# Mutating a minibinder against a Pocillopora verrucosa kinase-like protein

The target was receptor-interacting serine/threonine-protein kinase 1-like isoform X1 from Pocillopora verrucosa, possibly a single domain of it.

Target sequence: MNYSFKDNSDTADDSPRKRRRSSSPSSSDPERNRSTAAPVKAGVPSNDELEDLSLELGGKWEELGGRLGFNQAAITCFDQDYRGLKKKAFKMLMAWKQREGFKATYKVLCDALCDKKVQCALLAEQFCCE

Starting minibinder: MLEKLFEVFRENYLEHIKEIKKELGAEESFFKNYLKEENIRLMFEYFLKNNGKDSLTFEEFIELLKTKLREYLREFFREEYEEYKKQ

Predicted complex (target, then binder):
Amino acid sequence: MNYSFKDNSDTADDSPRKRRRSSSPSSSDPERNRSTAAPVKAGVPSNDELEDLSLELGGKWEELGGRLGFNQAAITCFDQDYRGLKKKAFKMLMAWKQREGFKATYKVLCDALCDKKVQCALLAEQFCCE
Amino acid sequence: MLEKLFEVFRENYLEHIKEIKKELGAEESFFKNYLKEENIRLMFEYFLKNNGKDSLTFEEFIELLKTKLREYLREFFREEYEEYKKQ
């Protein structure tokens, strides 16, 4: 569903991300509470996107899990059942997606990443926004 | 007007779920949450938003349900069931 229709485009090709590679940010972070924010994507994150997010969460995965509705016992189970921060985070995110079905939206994920206890607004913008 | 579109969407969605369940050999409980009305409505809203609802004729809407929605759901549930089985 994330693939878009060919709209009535008047060009043979769009400016896809593949033609230009953005370099990593080299300056200080943008303000998290800017007055205008990129719109949050509609729908449910793909498994590939959640795996990519898992690589960047680091130790924040536990707080994110709490904001996504896992109690401490569940967080402890993820922590003990899997090795490595990436795998712990990915298994937690997959459990969230399976529990919620289509309610596991980019908006829910964005709000959780932006929570004051998680403080991952840059990741929220990167993974949840257009 | 949107309720009539939703009812058509819902009918096609449920038919696709039946087909996908047979293809995957998945148990009924795997689909339980995806069969809740709330989830079907969220998928309908997502479908409209990603497929340019402002420019669709009814005939184009029907074609998309039979092609794009079907293909999306088959891939979505195939991937989800593979992870589900690892539990």

All structures and binding outcomes here were computed predictions, and none was measured in an assay.

Mutant 1. With Y13H and F77E, predicted binding deteriorated relative to the starting sequence, the initial working design. The binder's Tyr13, in helix 1, had rested against target Phe102, which its Phe77, in helix 4, just grazed. The mutant could not be placed reliably on the target. More polar surroundings probably suited that phenyl ring poorly, though either mutation could have been responsible.

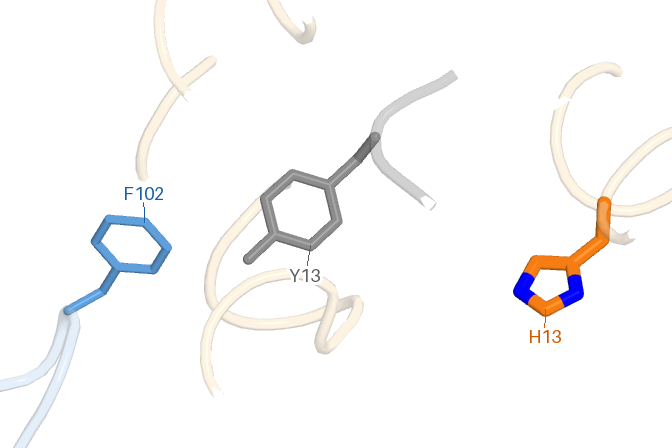
Y13H near target Phe102, overlaid on the earlier pose, with the old side chain gray, the new one orange and target residues blue. The close-ups each come from a single predicted structure, whose polar contacts are dashed; the discussion ignores those that don't recur across predictions.

Mutant 2. Judged against the working design, N33F conferred diminished predicted binding. The binder's Asn33, in helix 2, had hydrogen-bonded to the backbone of target Arg99. Phenylalanine is bulkier and cannot make that bond, which may be why no dependable pose emerged.

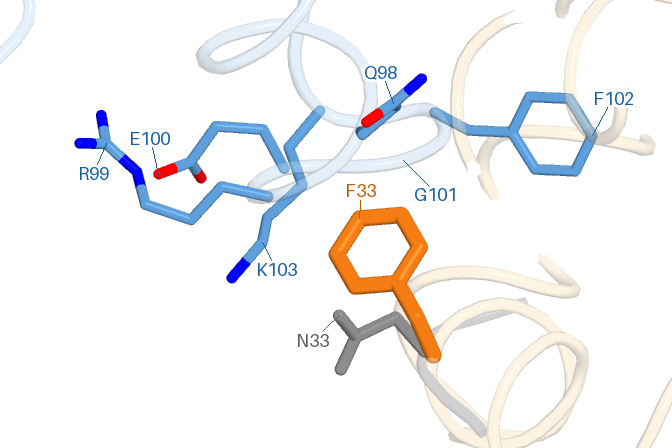
N33F beside target Gln98 through Lys103, overlaid on the earlier pose.

Mutant 3. Against the working design, N33D with F76R likely lost on binding. Aspartate kept the shape of the binder's Asn33 but lacked its amide donor for the target backbone. In helix 4, arginine replaced a ring that had lain against target Lys97 and Phe102, bringing like charge toward the lysine. Either change could explain the uncertain placement.

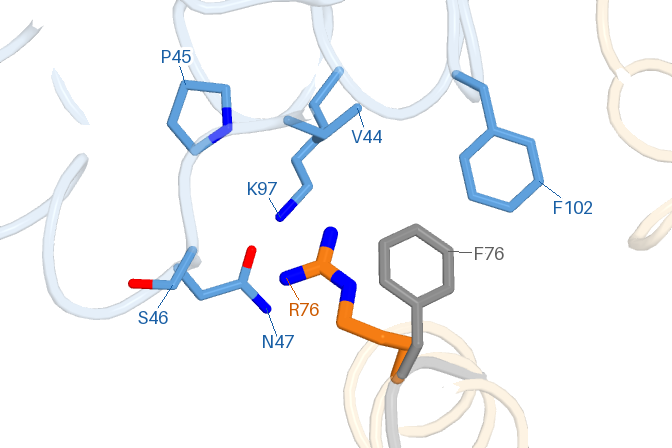
F76R with target Val44, Asn47, Lys97 and Phe102, overlaid on the earlier pose.

Mutant 4. Modelled binding after Y34K, E79Q and E83D was worse than that of the working design. The binder's Tyr34, in helix 2, had covered target Gly101 and Phe102. In helix 4, Glu79 had only brushed target Asn47, while Glu83 met target Met94. The mutant had no trustworthy pose; I suspected the lost ring, but the three effects could not be separated.

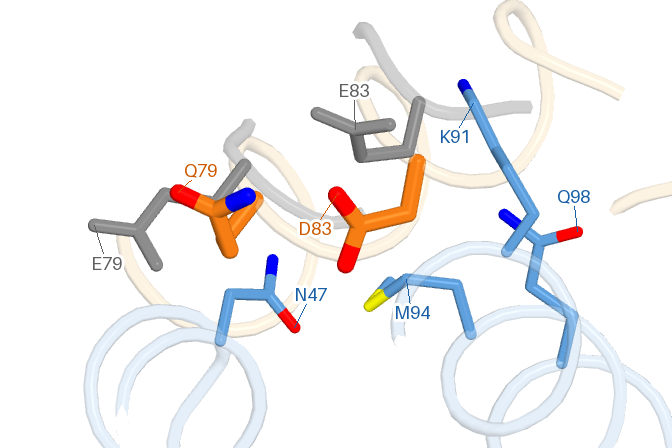
E83D and E79Q near target Asn47, Lys91, Met94 and Gln98, overlaid on the earlier pose.

Mutant 5. F47W tended to leave predicted binding alone, and the working design was kept. The binder's Phe47, in helix 3, had skimmed target Met1, and tryptophan skimmed target Phe5 instead. So peripheral a position apparently had room for a larger ring and little use for it.

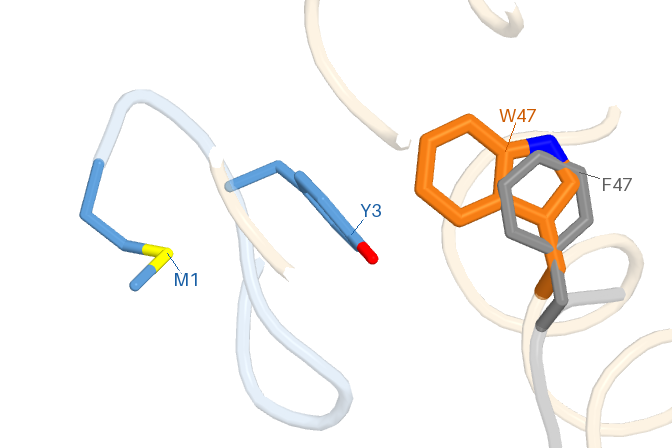
F47W with target Met1 and Tyr3.

Mutant 6. With N39V, computed binding deteriorated relative to the working design. The binder's Asn39, in helix 3, had leaned on target Phe102 and hydrogen-bonded to the backbone of that residue and of Lys103. Valine left the complex poorly defined, suggesting that hydrophobic contact could not replace an amide pairing with the target's loop backbone.

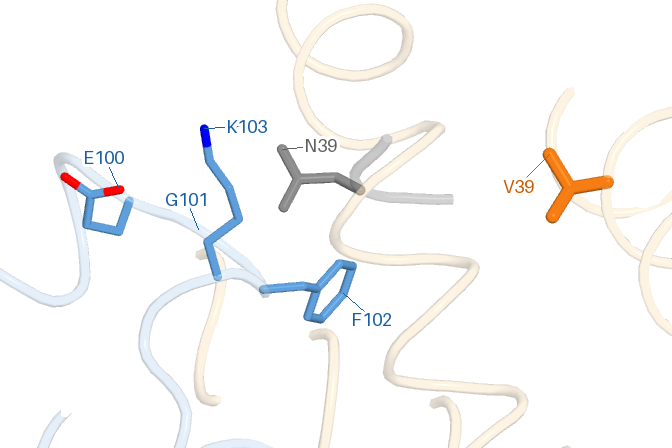
N39V beside target Glu100 through Lys103, overlaid on the earlier pose.

Mutant 7. Judged against the working design, Y34A conferred weaker predicted binding and no reliable pose. A methyl group could hardly cover target Gly101 and Phe102 as the binder's tyrosine had. Glycine leaves the backbone exposed for a flat ring to lie on, and this lone mutation suggested that such cover mattered.

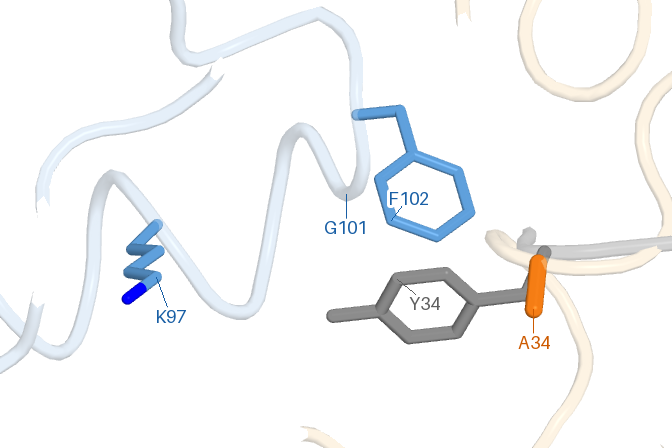
Y34A with target Lys97, Gly101 and Phe102, overlaid on the earlier pose.

Mutant 8. Against the working design, the combination of Y34R, L42D and E79S was predicted to lose on binding. The binder again gave up its Tyr34 ring, along with a marginal contact between Glu79 and target Asn47. In helix 3, a carboxylate replaced Leu42, which had nestled against target Phe102 and Lys103. No convincing pose remained, plausibly because two neighbours of the target's phenyl ring had become charged.

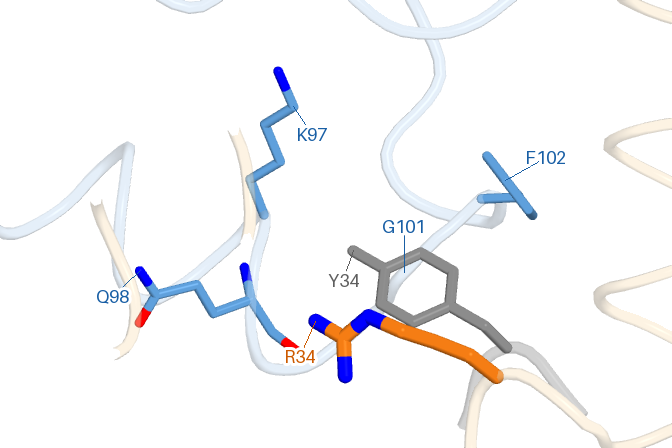
Y34R near target Lys97, Gln98, Gly101 and Phe102, overlaid on the earlier pose.

Mutant 9. Expected binding after E38L, E83H and Q87D was worse than that of the working design. The binder's Glu38, in helix 3, had formed a salt bridge with target Lys103, which leucine could not do. Binder Glu83 had touched target Met94, and the terminal Gln87 had no consistent partner. The missing ion pair was a plausible but unproven reason for the ill-defined pose.

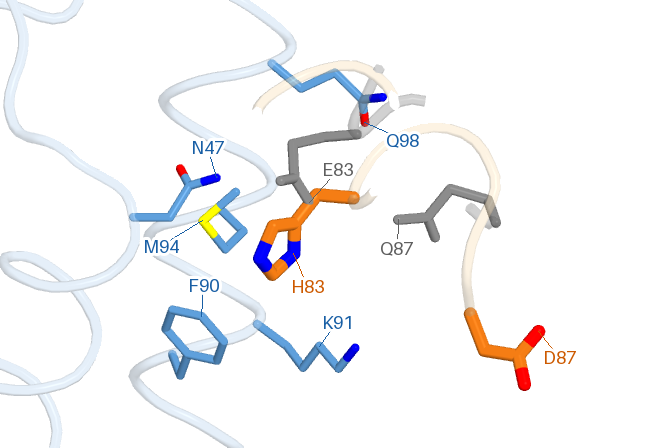
E83H and Q87D with target Asn47, Phe90, Lys91, Met94 and Gln98.

Mutant 10. The pair N39V and M43F tended to worsen predicted binding, leaving the placement unresolved. Besides losing the backbone hydrogen bonds of Asn39, the binder exchanged flexible Met43, which had touched target Met1 and Phe102 from helix 3, for a rigid ring. Since N39V alone had already done harm, this said little about M43F.

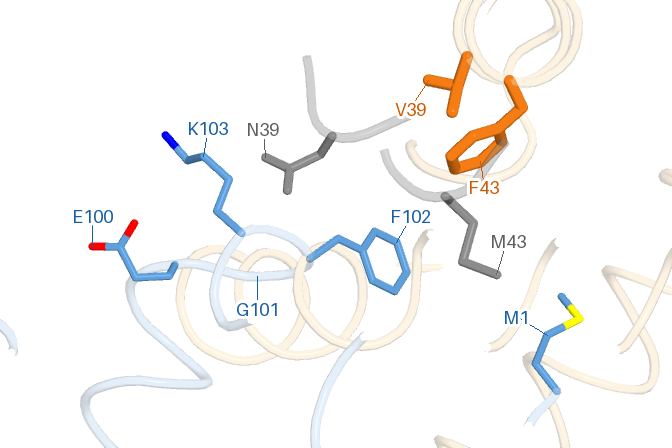
N39V and M43F near target Met1 and Glu100 through Lys103, overlaid on the earlier pose.

Mutant 11. With E38K and Y72R, modelled binding deteriorated relative to the working design, and no pose was credible. Lysine at binder position 38 would be expected to repel target Lys103, the former salt-bridge partner. Arginine also displaced the binder's Tyr72, in helix 4, which had rested on target Met1, so charge reversal was not the only suspect.

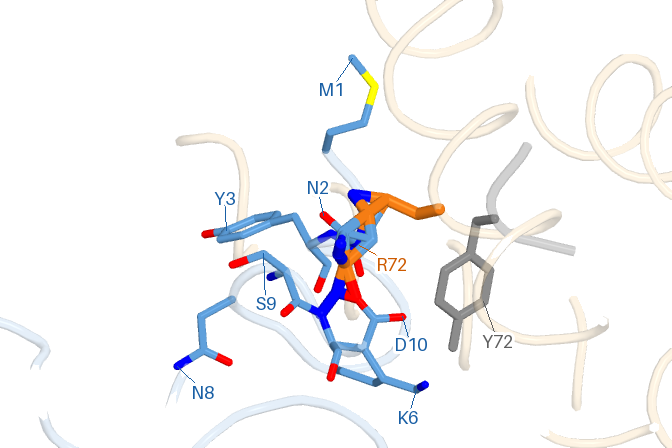
Y72R with target Met1, Asn2, Tyr3, Lys6 and nearby residues.

Mutant 12. Judged against the working design, Y46R conferred improved predicted binding and was carried forward. The binder's Tyr46, in helix 3, had lain against target Met1, Ala42 and Gly43; arginine instead hydrogen-bonded to the backbone of target Phe102. The pose shifted, with binder Asn33 settling against target Arg99 and binder Asn39 gaining a hydrogen bond to the backbone of target Glu100. The benefit may have come from this reseating as much as from arginine's own bond.

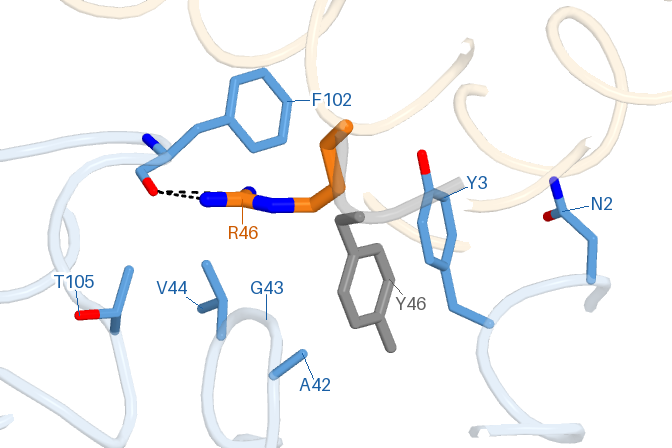
Y46R with target Ala42, Gly43, Val44, Phe102 and Thr105.

Mutant 13. Against the new working design, F76Y with E83W won on predicted binding by a wide margin, and both were kept. Binder Tyr76 held on to target Phe102 but lost the phenylalanine's contact with Lys97. Binder Trp83 lay against target Asn47 and Phe90, where glutamate had by then touched both of those and Met94. The pose moved again: the backbone of binder Phe30 hydrogen-bonded to target Gln98, binder Asn39 met target Gly101, and binder Phe77 closed on target Phe102. An indole probably suited the hydrophobic surface at target Phe90 better than a carboxylate, but neither mutation was tested alone.

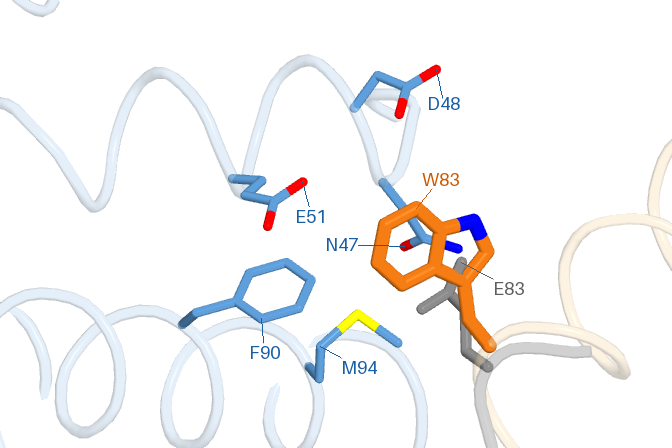
E83W with target Asn47, Asp48, Glu51, Phe90 and Met94.

Mutant 14. Computed binding after L42A, R46I and Y84W was better than that of the working design, and all three were retained. The binder's Ala42 preserved leucine's contacts with target Phe102 and Lys103. Its Ile46 gave up arginine's hydrogen bond and rested on target Gly43, while Trp84, in helix 4, only grazed target Gln98, which tyrosine had contacted more fully.

As the pose shifted, binder Tyr72 reached target Phe102 and binder Lys49 reached target Ala42. Binder Phe30 and Asn33 lost their hydrogen bonds to target Gln98, and Asn33 traded its packing against target Arg99 for a bond to that residue's backbone. Smaller side chains on helix 3 may have allowed a snugger fit, though the credit could not be divided. Arginine's bond was evidently dispensable.

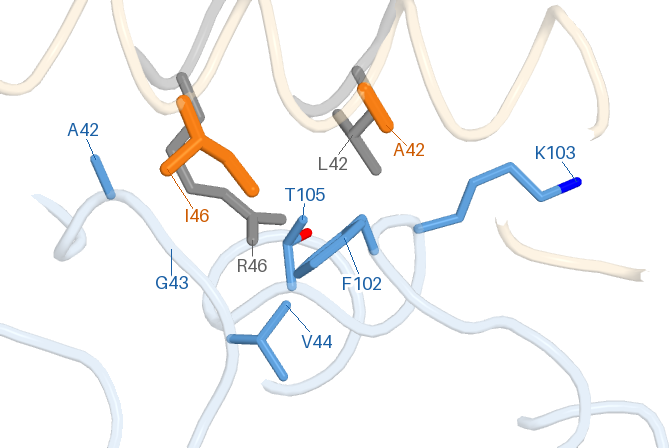
R46I and L42A with target Ala42, Gly43, Val44, Phe102 and Lys103, the old binder overlaid on the new pose.

Mutant 15. N51Y with F77W tended to leave predicted binding unchanged, and neither was adopted. Binder position 51, in helix 3, had no lasting target contact before or after, and Trp77 met target Phe102 as phenylalanine had. Binder Glu79 gained a hydrogen bond to target Asn47 while binder Tyr72 slipped off target Phe102, changes that perhaps cancelled.

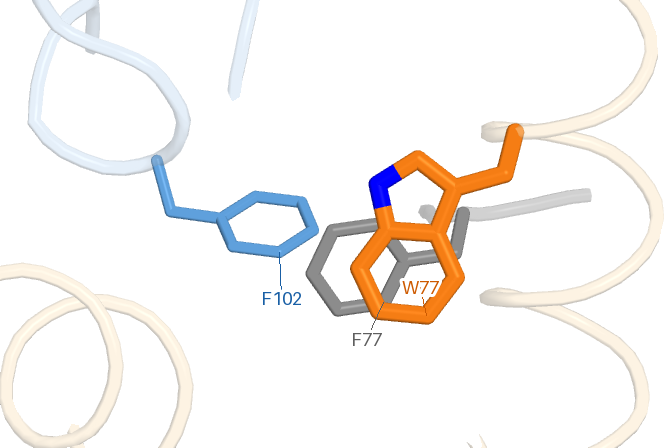
F77W with target Phe102.

Mutant 16. With M43Y, K68R and E80K, predicted binding deteriorated sharply relative to the working design, and no reliable pose survived. The binder's Glu80, in helix 4, had hydrogen-bonded to target Asn47 and formed a salt bridge with target Lys97, which a lysine would tend to repel. Tyrosine in place of binder Met43 might also have crowded target Phe102. Binder Lys68, in helix 4, no longer had a steady partner and seemed the least likely cause.

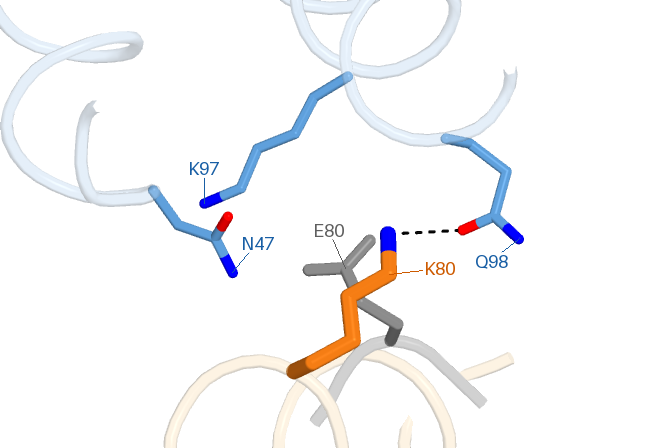
E80K with target Asn47, Lys97 and Gln98.

The best design was mutant 14, carrying L42A, Y46I, F76Y, E83W and Y84W. Its interface was modelled with confidence, and its predicted binding was far better than at the start.

Final minibinder: MLEKLFEVFRENYLEHIKEIKKELGAEESFFKNYLKEENIRAMFEIFLKNNGKDSLTFEEFIELLKTKLREYLREYFREEYEWWKKQ

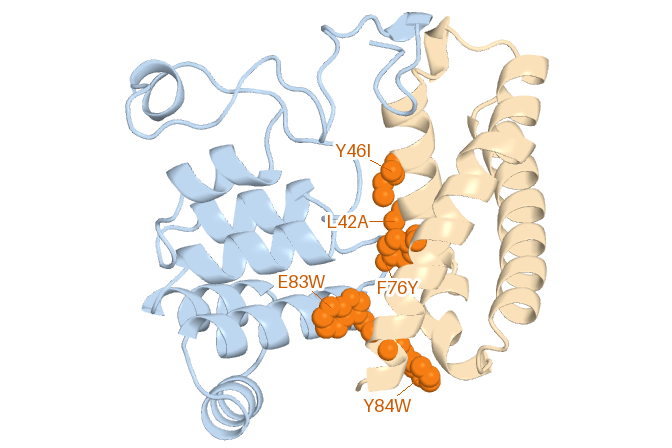
The final complex, with the target pale blue, the binder pale orange and side chains that differ from the start as orange spheres.

The predictions favored a largely aromatic and hydrophobic enclosure for target Phe102, built from binder Tyr13, Tyr34, Ala42, Met43, Tyr72, Leu73, Tyr76 and Phe77. They also favored asparagines at binder positions 33 and 39 to hydrogen-bond with the target backbone at Arg99, Glu100 and Phe102. Single mutations supported Asn33, Tyr34 and Asn39 directly, and preferred arginine to tyrosine at position 46.

On the weaker evidence of combined mutations, the predictions favored binder Glu38 and Glu80 opposite target Lys103 and Lys97, compact nonpolar side chains at binder positions 42 and 46, and binder Trp83 over target Phe90 and Met94. They argued against hydrophobic replacements for the two asparagines, stripping the ring from binder position 34 and, more tentatively, surrounding target Phe102 with charges or facing the target's lysines with positive side chains.